The target is a STAS domain-containing protein from Planctomycetota: MPLNTWSDDILIAELSDEPMFSEDMDGLLQRLEESVKSEESIPNIIVDLKSVATVNSSNLGALLKLRTTLGQNDRRILICSVSDGVWTALLATGLDRVFAFSEDVTTALAMLQLEG

The starting antibody Fv, with its heavy chain (HC) and light chain (LC) each numbered sequentially: VH: QVQLPESGPRLVKPSETLSLTCSVSGESITNDDVEWTWIRQHPGKGLEWIGNIYNMGNTHYSPSLKTRLTISIDTSKNQFYLRLNSATAADTAVYYCARIALEFNDFYVLGLGMDVWGQGTTVTVSS VL: DIVMTQSPLSLPVTPGEPASISCRSSQSLVLSDGNNRLDWYLQKPGQSPQLLIYLASNRASGVPDRFSGSGSGTYFTLKISRVEAEDVGVYYCMQNLHGLFTFGQGTKVEIK

This is the structural model for those sequences.
Amino acid sequence: MPLNTWSDDILIAELSDEPMFSEDMDGLLQRLEESVKSEESIPNIIVDLKSVATVNSSNLGALLKLRTTLGQNDRRILICSVSDGVWTALLATGLDRVFAFSEDVTTALAMLQLEG
Amino acid sequence: QVQLPESGPRLVKPSETLSLTCSVSGESITNDDVEWTWIRQHPGKGLEWIGNIYNMGNTHYSPSLKTRLTISIDTSKNQFYLRLNSATAADTAVYYCARIALEFNDFYVLGLGMDVWGQGTTVTVSS
Amino acid sequence: DIVMTQSPLSLPVTPGEPASISCRSSQSLVLSDGNNRLDWYLQKPGQSPQLLIYLASNRASGVPDRFSGSGSGTYFTLKISRVEAEDVGVYYCMQNLHGLFTFGQGTKVEIK
């Protein structure tokens, strides 16, 4: 579903529980890889987890790949609306250490606009 | 070679804010493969972890200090900071900054230890 | 709150002899990846701490091979196969399991 282009510079990815999480992340990663290969500009990305109750290791791996791709292109990732179940998984893998978080999409947008 | 000199006031009055700076040289403070860390050591005592900051926004704070503690980064100066509000004599210590190297696996992050330390700065909280 | 307990707290040594320090954690430091999230540090007199061992058993760059770490889960050991005079100082273990770190109390190693 739902990639929402907020501006030319910011994309909001609204994720859901499986199977949609994996399908949407695979699509997003493929889209970004094609943009990098074509030397098109790529956006900063806000990952909205408000509809995600749980994640598995493949889901966490996809988030890490997204972080790596964006970082290699001087773009940012922010994760917002993290539930207790997802937070537990992040803590168990150490991934809470390496992502930026905000409470909601509105806060994440403000953070990216202040960073430029 | 990465260096992490600490700086700030040597004397802080009780109830005031203890503020320290760690200046990072030899690498960018925005390096995605490291965390930045504050540690302290009370006179004659062992090491106490204070907190970490990763990237511009992800912090972890010692539970005993977290209500008074802020750690922040200024990328334009390549520095990170410690602010500890409402200082008391119990905050008298040597303060260190350090770097933690990170290793990424498919879906895990591993800390590889505090491989670079500053020289330490002594802060005394006294009237 | 993971508590790290070192033993002994004071360790007088004779140069050329082996030395051993233990560290216990109140919870397992292993996750499903099999890695033990335990470091060892040495603070020599008047100096900043330095990393000796990370992930329980890996020597940090520049650390002599007379230092070795072992253990798993909740019990860990640092060994010095032949103590040298320069090895005096305070040794600390530290857990780094979940971004909230805890040092042990320290073991003071000194020449007797």
């Amino acid at each position: 579903m739902p990639l929402n282009t907020w501006s030319d510079d910011i994309l909001i990815a609204e994720l859901s529980d499986e199977p949609m999480f994996s399908e949407d992340m695979d699509g997003l990663l493929q889209r970004l890889e094609e943009s990098v290969k074509s030397e098109e500009s790529i956006p900063n990305i806000i990952v909205d987890l408000k509809s995600v109750a749980t994640v598995n290791s493949s889901n966490l791996g996809a988030l890490l790949k997204l972080r790596t791709t964006l970082g290699q292109n001087d773009r940012r990732i922010l994760i917002c609306s993290v539930s207790d179940g997802v937070w537990t998984a992040l803590l168990a893998t150490g991934l809470d250490r390496v992502f930026a978080f905000s409470e909601d999409v509105t806060t994440a947008l403000a953070m990216l606009q202040l960073e430029g | 070679q990465v260096q992490l000199p600490e700086s700030g006031p040597r004397l802080v009055k009780p109830s005031e804010t203890l503020s320290l700076t760690c200046s990072v040289s030899g690498e960018s403070i925005t390096n995605d493969d490291v965390e930045w860390t504050w540690i302290r050591q009370h006179p004659g005592k062992g090491l106490e972890w204070i907190g970490n900051i990763y990237n511009m926004g992800n912090t972890h704070y010692s539970p005993s200090l977290k209500t008074r503690l802020t750690i922040s980064i200024d990328t334009s100066k390549n520095q990170f900071y410690l602010r500890l509000n409402s200082a008391t004599a119990a905050d008298t210590a040597v303060y260190y900054c350090a770097r933690i190297a990170l290793e990424f696996n498919d879906f895990y992050v591993l800390g590889l230890g505090m491989d670079v330390w500053g020289q330490g700065t002594t802060v005394t909280v006294s009237s | 709150d993971i508590v790290m307990t070192q033993s002994p707290l004071s360790l007088p040594v004779t140069p050329g002899e082996p030395a051993s320090i233990s560290c216990r954690s109140s919870q397992s430091l292993v996750l499903s990846d099999g890695n033990n999230r335990l470091d060892w540090y040495l603070q020599k007199p008047g100096q900043s701490p330095q990393l000796l061992i990370y992930l329980a058993s890996n020597r940090a760059s520049g650390v002599p091979d007379r230092f070795s770490g072992s253990g798993s889960g909740t019990y860990f050991t640092l060994k010095i196969s032949r103590v040298e005079a320069e090895d005096v100082g305070v040794y600390y273990c530290m857990q780094n399991l979940h971004g909230l770190f805890t040092f042990g109390q320290g073991t003071k190693v000194e020449i007797k």

The structures are computed rather than measured, and every effect on binding is a prediction drawn from the modelled interface.

What does HC Tyr108Asn do in CDR-H3? The predicted effect is neutral. Tyrosine rests against Thr93 on a target helix, and the smaller, polar asparagine does too, so this contact does not seem to need a ring. The starting design remains the template, the running best on which each mutant is built.

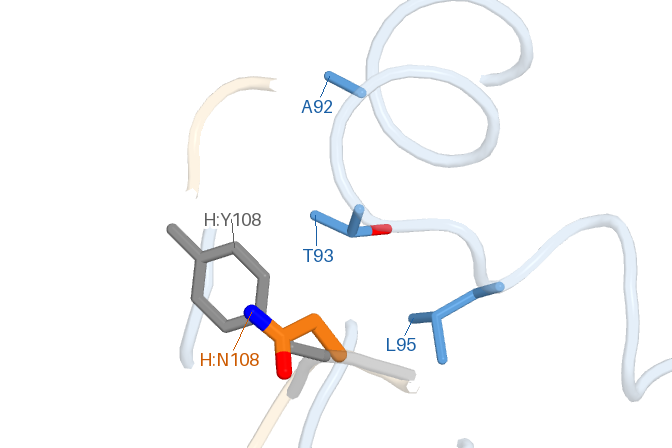
HC Tyr108Asn beside target Ala92, Thr93 and Leu95, with the old side chain gray, the new one orange and target residues blue. Only one of the repeated predictions is pictured each time, with dashes for its possible hydrogen bonds; the text follows the consensus of the predictions, so the two can differ.

How does a mutant with HC Val109Ile in CDR-H3 and LC Phe101Ile in CDR-L3 fare? It scores far below the template. The valine makes a backbone-to-backbone hydrogen bond with target Thr93 and touches Gly94, Leu95 and Val98, while the phenylalanine lies against target Arg97. The mutant has no reliable modelled placement, so although both positions stay hydrophobic, neither swap can be judged separately.

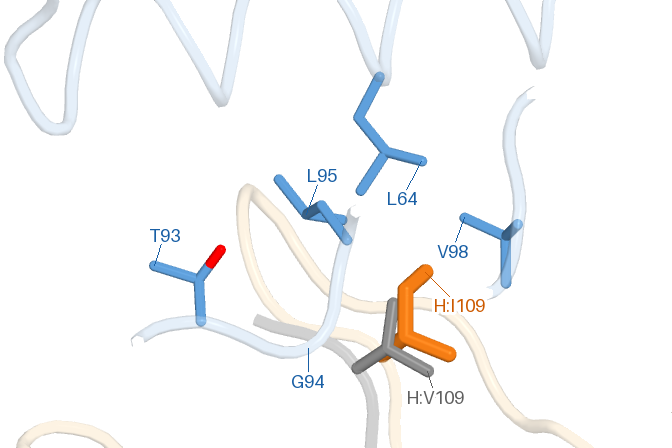
HC Val109Ile with target Leu64, Thr93, Gly94, Leu95 and Val98.

What follows from HC Phe107Val, also in CDR-H3? The swap is computed to be favorable and enters the template. Phenylalanine touches Ser57 and Leu60 on a target helix, and valine keeps only Leu60. Elsewhere, LC Leu31 gains contact with target Thr93, while HC Phe104 loses target Arg67. A compact hydrophobic side chain may let the loop settle more comfortably against the helix.

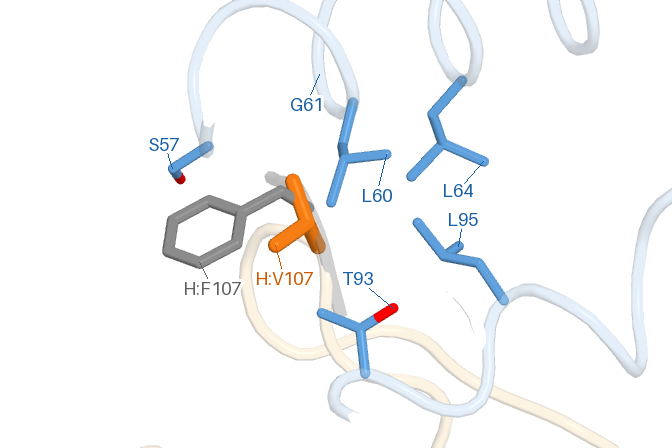
HC Phe107Val with target Ser57, Leu60, Gly61, Leu64, Thr93 and Leu95.

What about the neighboring CDR-H3 swaps HC Tyr108Phe and HC Val109Leu together? The predicted effect is positive, and both are carried forward. HC Phe108 stays on target Thr93 without the hydroxyl. HC Leu109 preserves the backbone bond to Thr93 and the contacts with Gly94 and Val98, but trades Leu95 for Arg97. HC Asn58 also picks up a hydrogen bond to the target's Asp96 backbone. Leucine's longer reach may help, though the credit belongs to the pair.

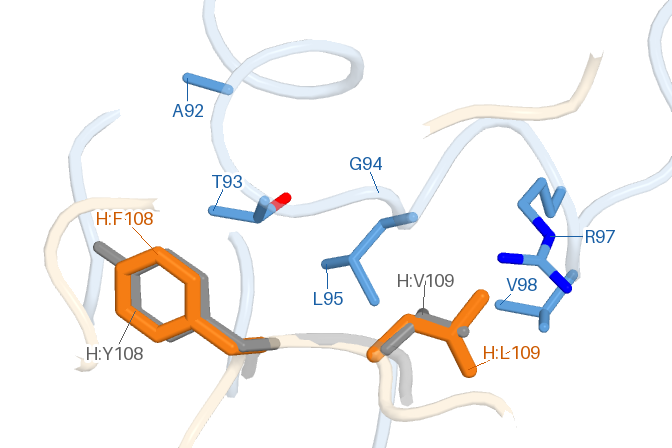
HC Val109Leu and Tyr108Phe with target Ala92, Thr93, Gly94, Leu95, Arg97 and Val98.

How does LC Phe101Gln compare with this template? It is computed to be strongly unfavorable, and phenylalanine stays. The ring packs against target Arg97, whereas glutamine only grazes it. An aromatic face can support both the hydrocarbon stem and the flat charged tip of arginine, which a flexible amide probably does less well.

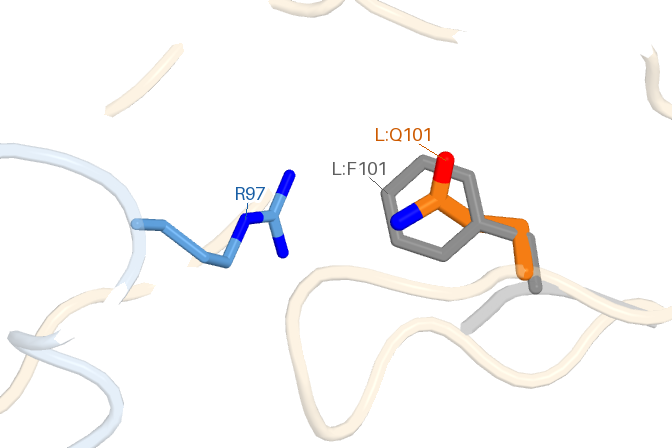
LC Phe101Gln beside target Arg97.

What happens with HC Asn58Phe in CDR-H2? This mutant scores below the template and is set aside. Asparagine hydrogen-bonds to the target backbone at Asp96 and Phe99. The ring cannot make those bonds and lies against target Ala100 and Met111 instead, apparently too little compensation for losing well-directed polar contacts.

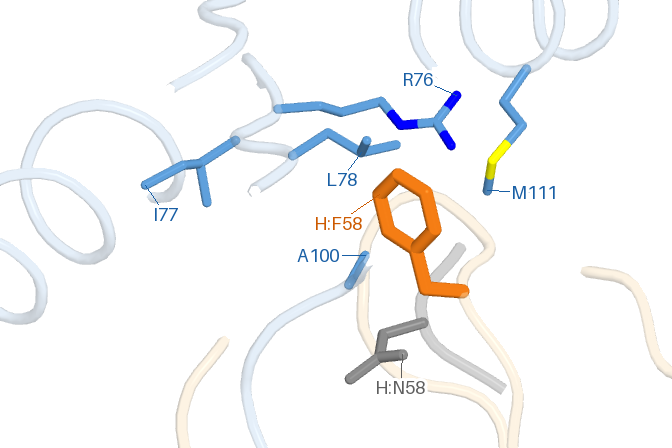
HC Asn58Phe, with the old binder overlaid on the new pose, near target Arg76, Ile77, Leu78, Ala100 and Met111.

Where does LC Asn96Ser in CDR-L3 leave the design? Its predicted binding is about level with the template, which is kept. The asparagine's backbone hydrogen-bonds to target Arg97, while serine makes only marginal contact. That particular bond seems to contribute little, perhaps because other binder residues still hold the arginine.

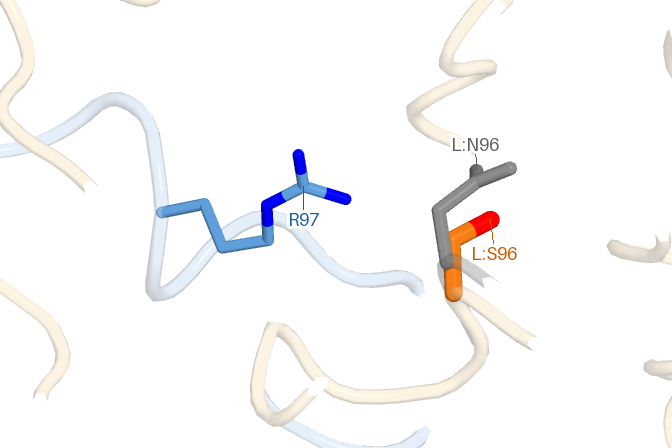
LC Asn96Ser beside target Arg97.

What comes of HC Glu35Ile in CDR-H1 with HC Met56Pro in CDR-H2? The predicted effect is strongly negative, so the pair is dropped. In the template, the glutamate forms a salt bridge with target Arg97 and the methionine leans on Arg76 in a target strand. The mutant cannot be placed with confidence. Removing the arginine's charge partner is a plausible cause, but proline also constrains the backbone, and this mutant cannot separate the two.

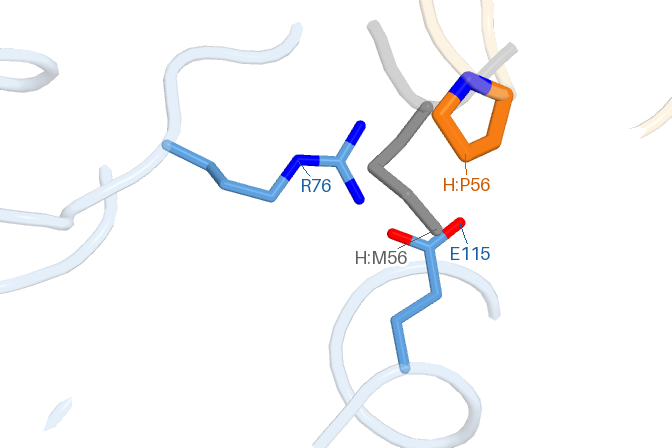
HC Met56Pro near target Arg76 and Glu115.

What is the effect of HC Asp33His in CDR-H1 plus HC Phe104Tyr in CDR-H3? The combination is computed to be unfavorable and is not kept. The aspartate just brushes target Arg67, and histidine has no stable contact. HC Phe104 by now touches target Leu64, Arg67, Leu95 and Val98; tyrosine keeps Leu64 and Arg67 and hydrogen-bonds to the latter, but loses Leu95 and Val98.

Nearby, HC Tyr54 gains packing on target Arg67, and HC Met56 reaches Asp74 and bonds through its backbone to Arg76. However, HC Asp32 loses its backbone bond to Arg67, and HC Asn58 its bonds to the target backbone. The new contacts seem not to repay the lost ones.

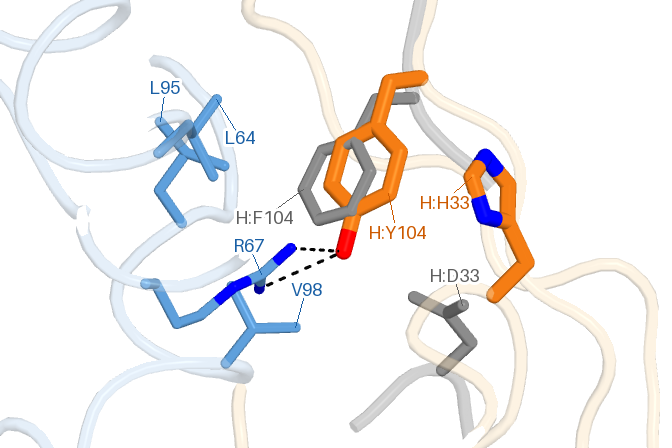
HC Phe104Tyr and Asp33His with target Leu64, Arg67, Leu95 and Val98.

How do HC Glu35Ile and HC Phe104Ile perform together? They score far below the template and are discarded. One swap removes the charge facing target Arg97, and the other shrinks the side chain covering Leu64, Arg67, Leu95 and Val98. No dependable pose emerges. That both mutants with HC Ile35 behave this way casts suspicion on the missing salt bridge.

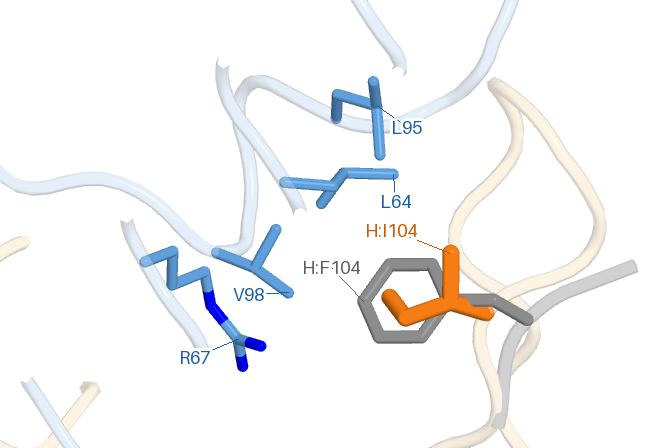
HC Phe104Ile, with the mutant overlaid on the template's pose, near target Leu64, Arg67, Leu95 and Val98.

What results from HC Met56Gly with LC Phe101Ser? The predicted effect is negative, and the template stands. Methionine's packing on target Arg76 gives way to glycine's faint contacts with Arg76, Phe99 and Ala100, and serine makes no lasting contact where the ring met Arg97. Losing that ring may again be costly, though the contacts do not explain why the drop is milder than with LC Gln101.

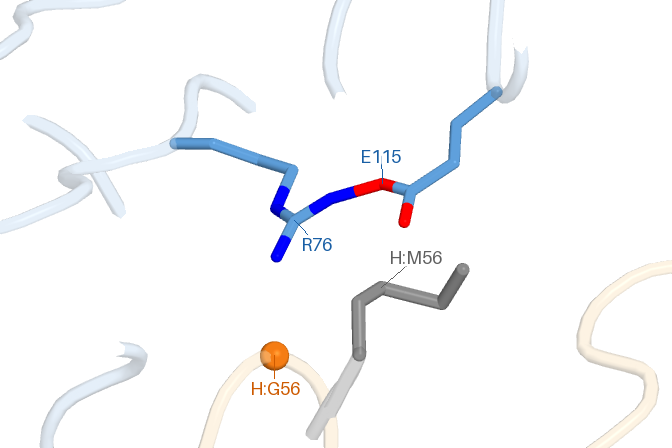
HC Met56Gly near target Arg76 and Glu115.

How does CDR-H3 respond to HC Leu109Met and HC Gly111Asn? The pair is computed to be highly unfavorable and is left behind. Methionine retains leucine's backbone bond to target Thr93 and its contact with Arg97, but loses Gly94 and Val98. Asparagine, like glycine, hardly reaches Arg97, and HC Val107 loses a contact it has in the template with target Leu64. Methionine may fit less snugly, or replacing glycine may distort the loop.

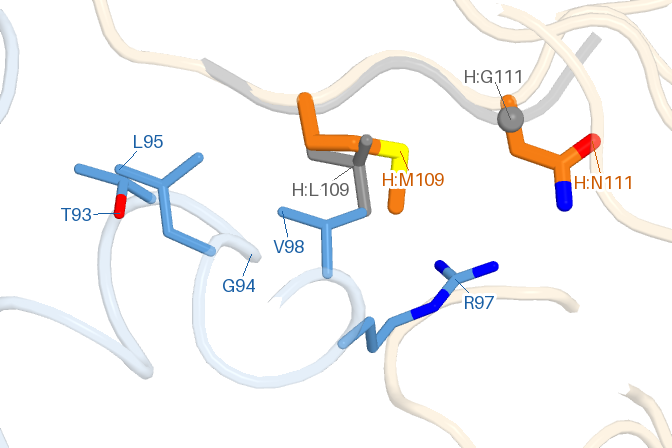
HC Leu109Met and Gly111Asn with target Thr93, Gly94, Leu95, Arg97 and Val98.

What do HC Phe104Ile and HC Val107Lys do in the same loop? The mutant scores below the template, so neither is adopted. Isoleucine keeps target Leu64 and Leu95 but lacks the ring's contacts with Arg67 and Val98. Lysine touches Gly61 and Leu64 where valine touches Leu60 and Leu64, bringing a charge to a largely nonpolar surface. Either could hurt. Since this mutant still docks, HC Ile104 alone seems insufficient to explain the earlier loss of a pose.

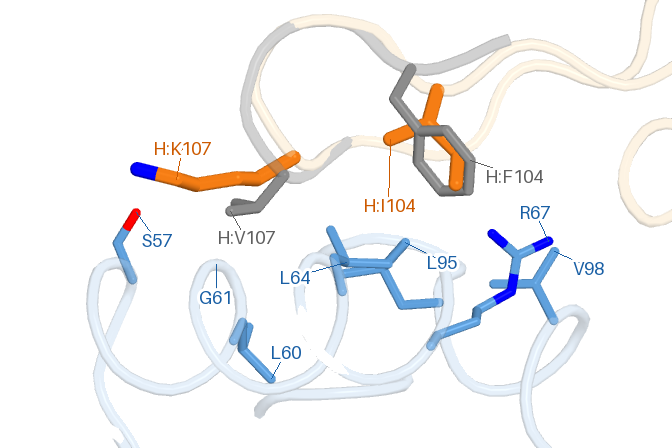
HC Val107Lys and Phe104Ile with target Ser57, Leu60, Gly61, Leu64, Arg67, Leu95 and Val98.

What about HC Met56Pro with HC His60Tyr, both in CDR-H2? This mutant scores above the template and replaces it. Proline only skims target Arg76, where methionine packed. Tyrosine, like histidine, hydrogen-bonds to target Asp96 and lies against Arg97. The contacts do not explain the gain, though a stiffer loop or a larger ring might. Proline's acceptability here further implicates HC Glu35Ile in their earlier pairing.

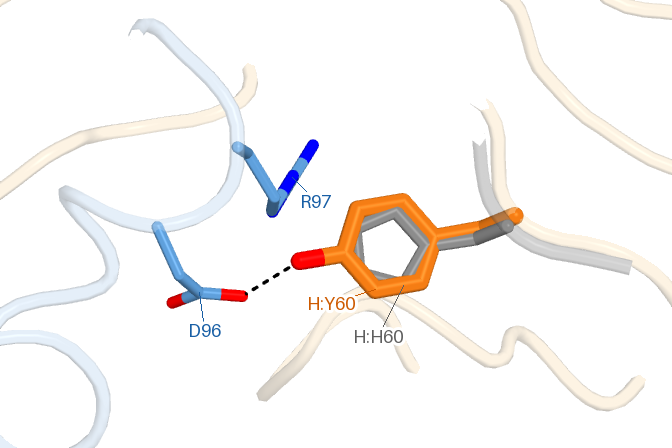
HC His60Tyr with target Asp96 and Arg97.

How does HC Tyr54Asp in CDR-H2 combine with LC Phe101Trp? The pair is computed to be very unfavorable and is not retained. The tyrosine hydrogen-bonds to target Arg67 and packs on Val98, and the phenylalanine supports Arg97. The mutant yields no trustworthy pose. Aspartate may be too short and polar to replace tyrosine, or tryptophan too bulky beside Arg97.

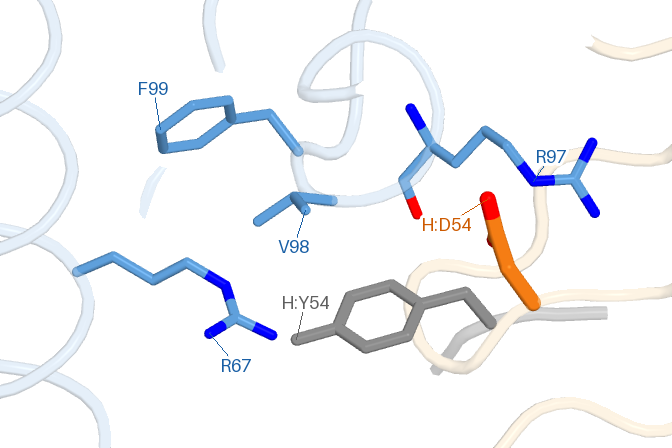
HC Tyr54Asp with target Arg67, Arg97, Val98 and Phe99.

What happens when HC Asn58Asp accompanies HC Asp106Ser in CDR-H3? The predicted effect is sharply negative, leaving the template unchanged. HC Asp58 gives up asparagine's bonds to the target backbone at Asp96 and Phe99, instead forming a salt bridge with Arg76, touching Ala100 and bonding to its backbone. HC Ser106 loses the aspartate's slight contact with target Leu64.

LC Leu31 gains target Ala92 and LC His98 bonds to Asp96, but HC Tyr60 loses its own bond to Asp96. Target Arg67 also loses HC Phe104 and the salt bridge that HC Asp33 makes in this template. Unlike asparagine, aspartate's side chain cannot donate a hydrogen bond, and its new partners may pull the interface out of register.

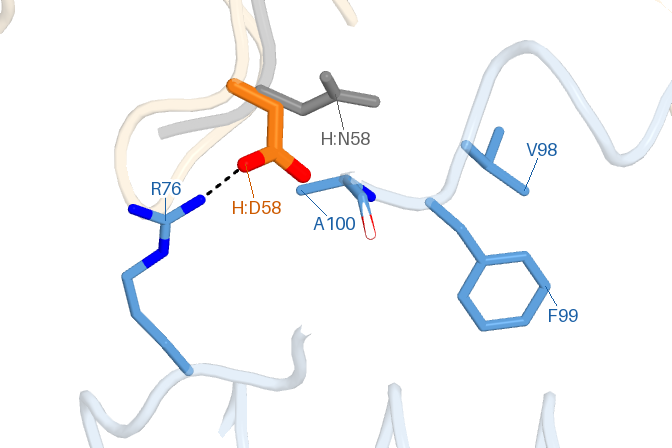
HC Asn58Asp, with the old binder overlaid on the new pose, near target Arg76, Val98, Phe99 and Ala100.

How does a mutant with HC Glu35Tyr and HC Val107Ile compare? It scores far below the template and is not taken up. Tyrosine packs on target Arg97 and bonds to its backbone, but cannot replace the salt bridge. Isoleucine keeps target Leu64, loses Leu60 and adds Ser57 and Thr93. HC Tyr54 gains packing on target Arg67, and HC Pro56 gains packing and a backbone bond with Arg76, yet HC Asp33 loses its salt bridge to Arg67. The lost charge pairs probably outweigh the added packing, although isoleucine may share the blame.

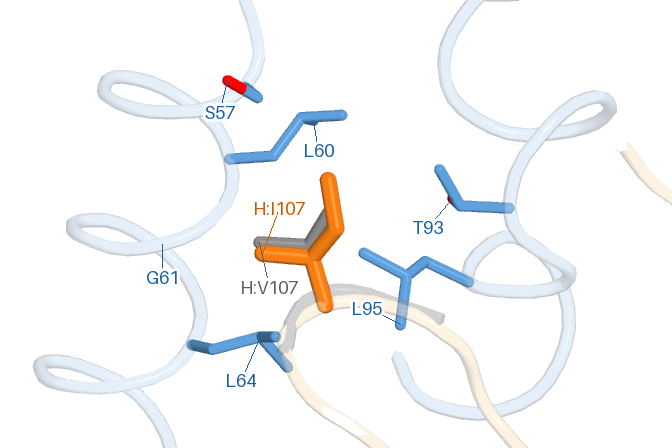
HC Val107Ile with target Ser57, Leu60, Gly61, Leu64, Thr93 and Leu95.

The best design overall carries HC Met56Pro, His60Tyr, Phe107Val, Tyr108Phe and Val109Leu, and scores far above the start with a confidently modelled interface: VH: QVQLPESGPRLVKPSETLSLTCSVSGESITNDDVEWTWIRQHPGKGLEWIGNIYNPGNTYYSPSLKTRLTISIDTSKNQFYLRLNSATAADTAVYYCARIALEFNDVFLLGLGMDVWGQGTTVTVSS VL: DIVMTQSPLSLPVTPGEPASISCRSSQSLVLSDGNNRLDWYLQKPGQSPQLLIYLASNRASGVPDRFSGSGSGTYFTLKISRVEAEDVGVYYCMQNLHGLFTFGQGTKVEIK

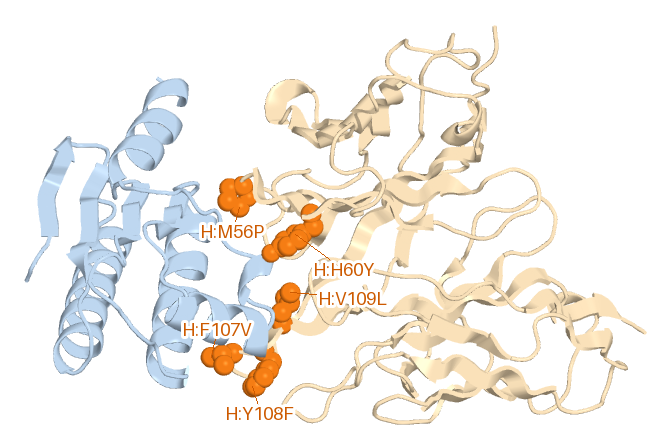
The final complex, with the target pale blue, the binder pale orange and side chains that differ from the start as orange spheres.

The predictions favor a binder that surrounds the target's Arg97 and Arg67 with both acids and rings. Arg97 takes a salt bridge from HC Glu35 and packing from LC Phe101 and HC Tyr60. Arg67 takes a salt bridge from HC Asp33, hydrogen bonds from HC Tyr54 and the HC Asp32 backbone, and packing from HC Phe104. A neutral amide at HC 58 suits the target backbone at Asp96 and Phe99.

On the target's hydrophobic surface, they favor HC Phe104 across Leu64, Leu95 and Val98, a compact HC Val107 on Leu60 and Leu64, and HC Leu109 against Gly94 and Val98 with its backbone bonded to Thr93. HC 108 and LC 96 appear more tolerant, and close packing on target Arg76 seems optional.

The clearest changes to avoid are glutamine at LC 101 and phenylalanine at HC 58, each unfavorable in prediction on its own. Replacing HC Glu35 or HC Phe104 also consistently scores lower, though only ever alongside another swap. Here, new contacts are seldom predicted to make up for disturbing the arginines' partners or the bonds to the target backbone.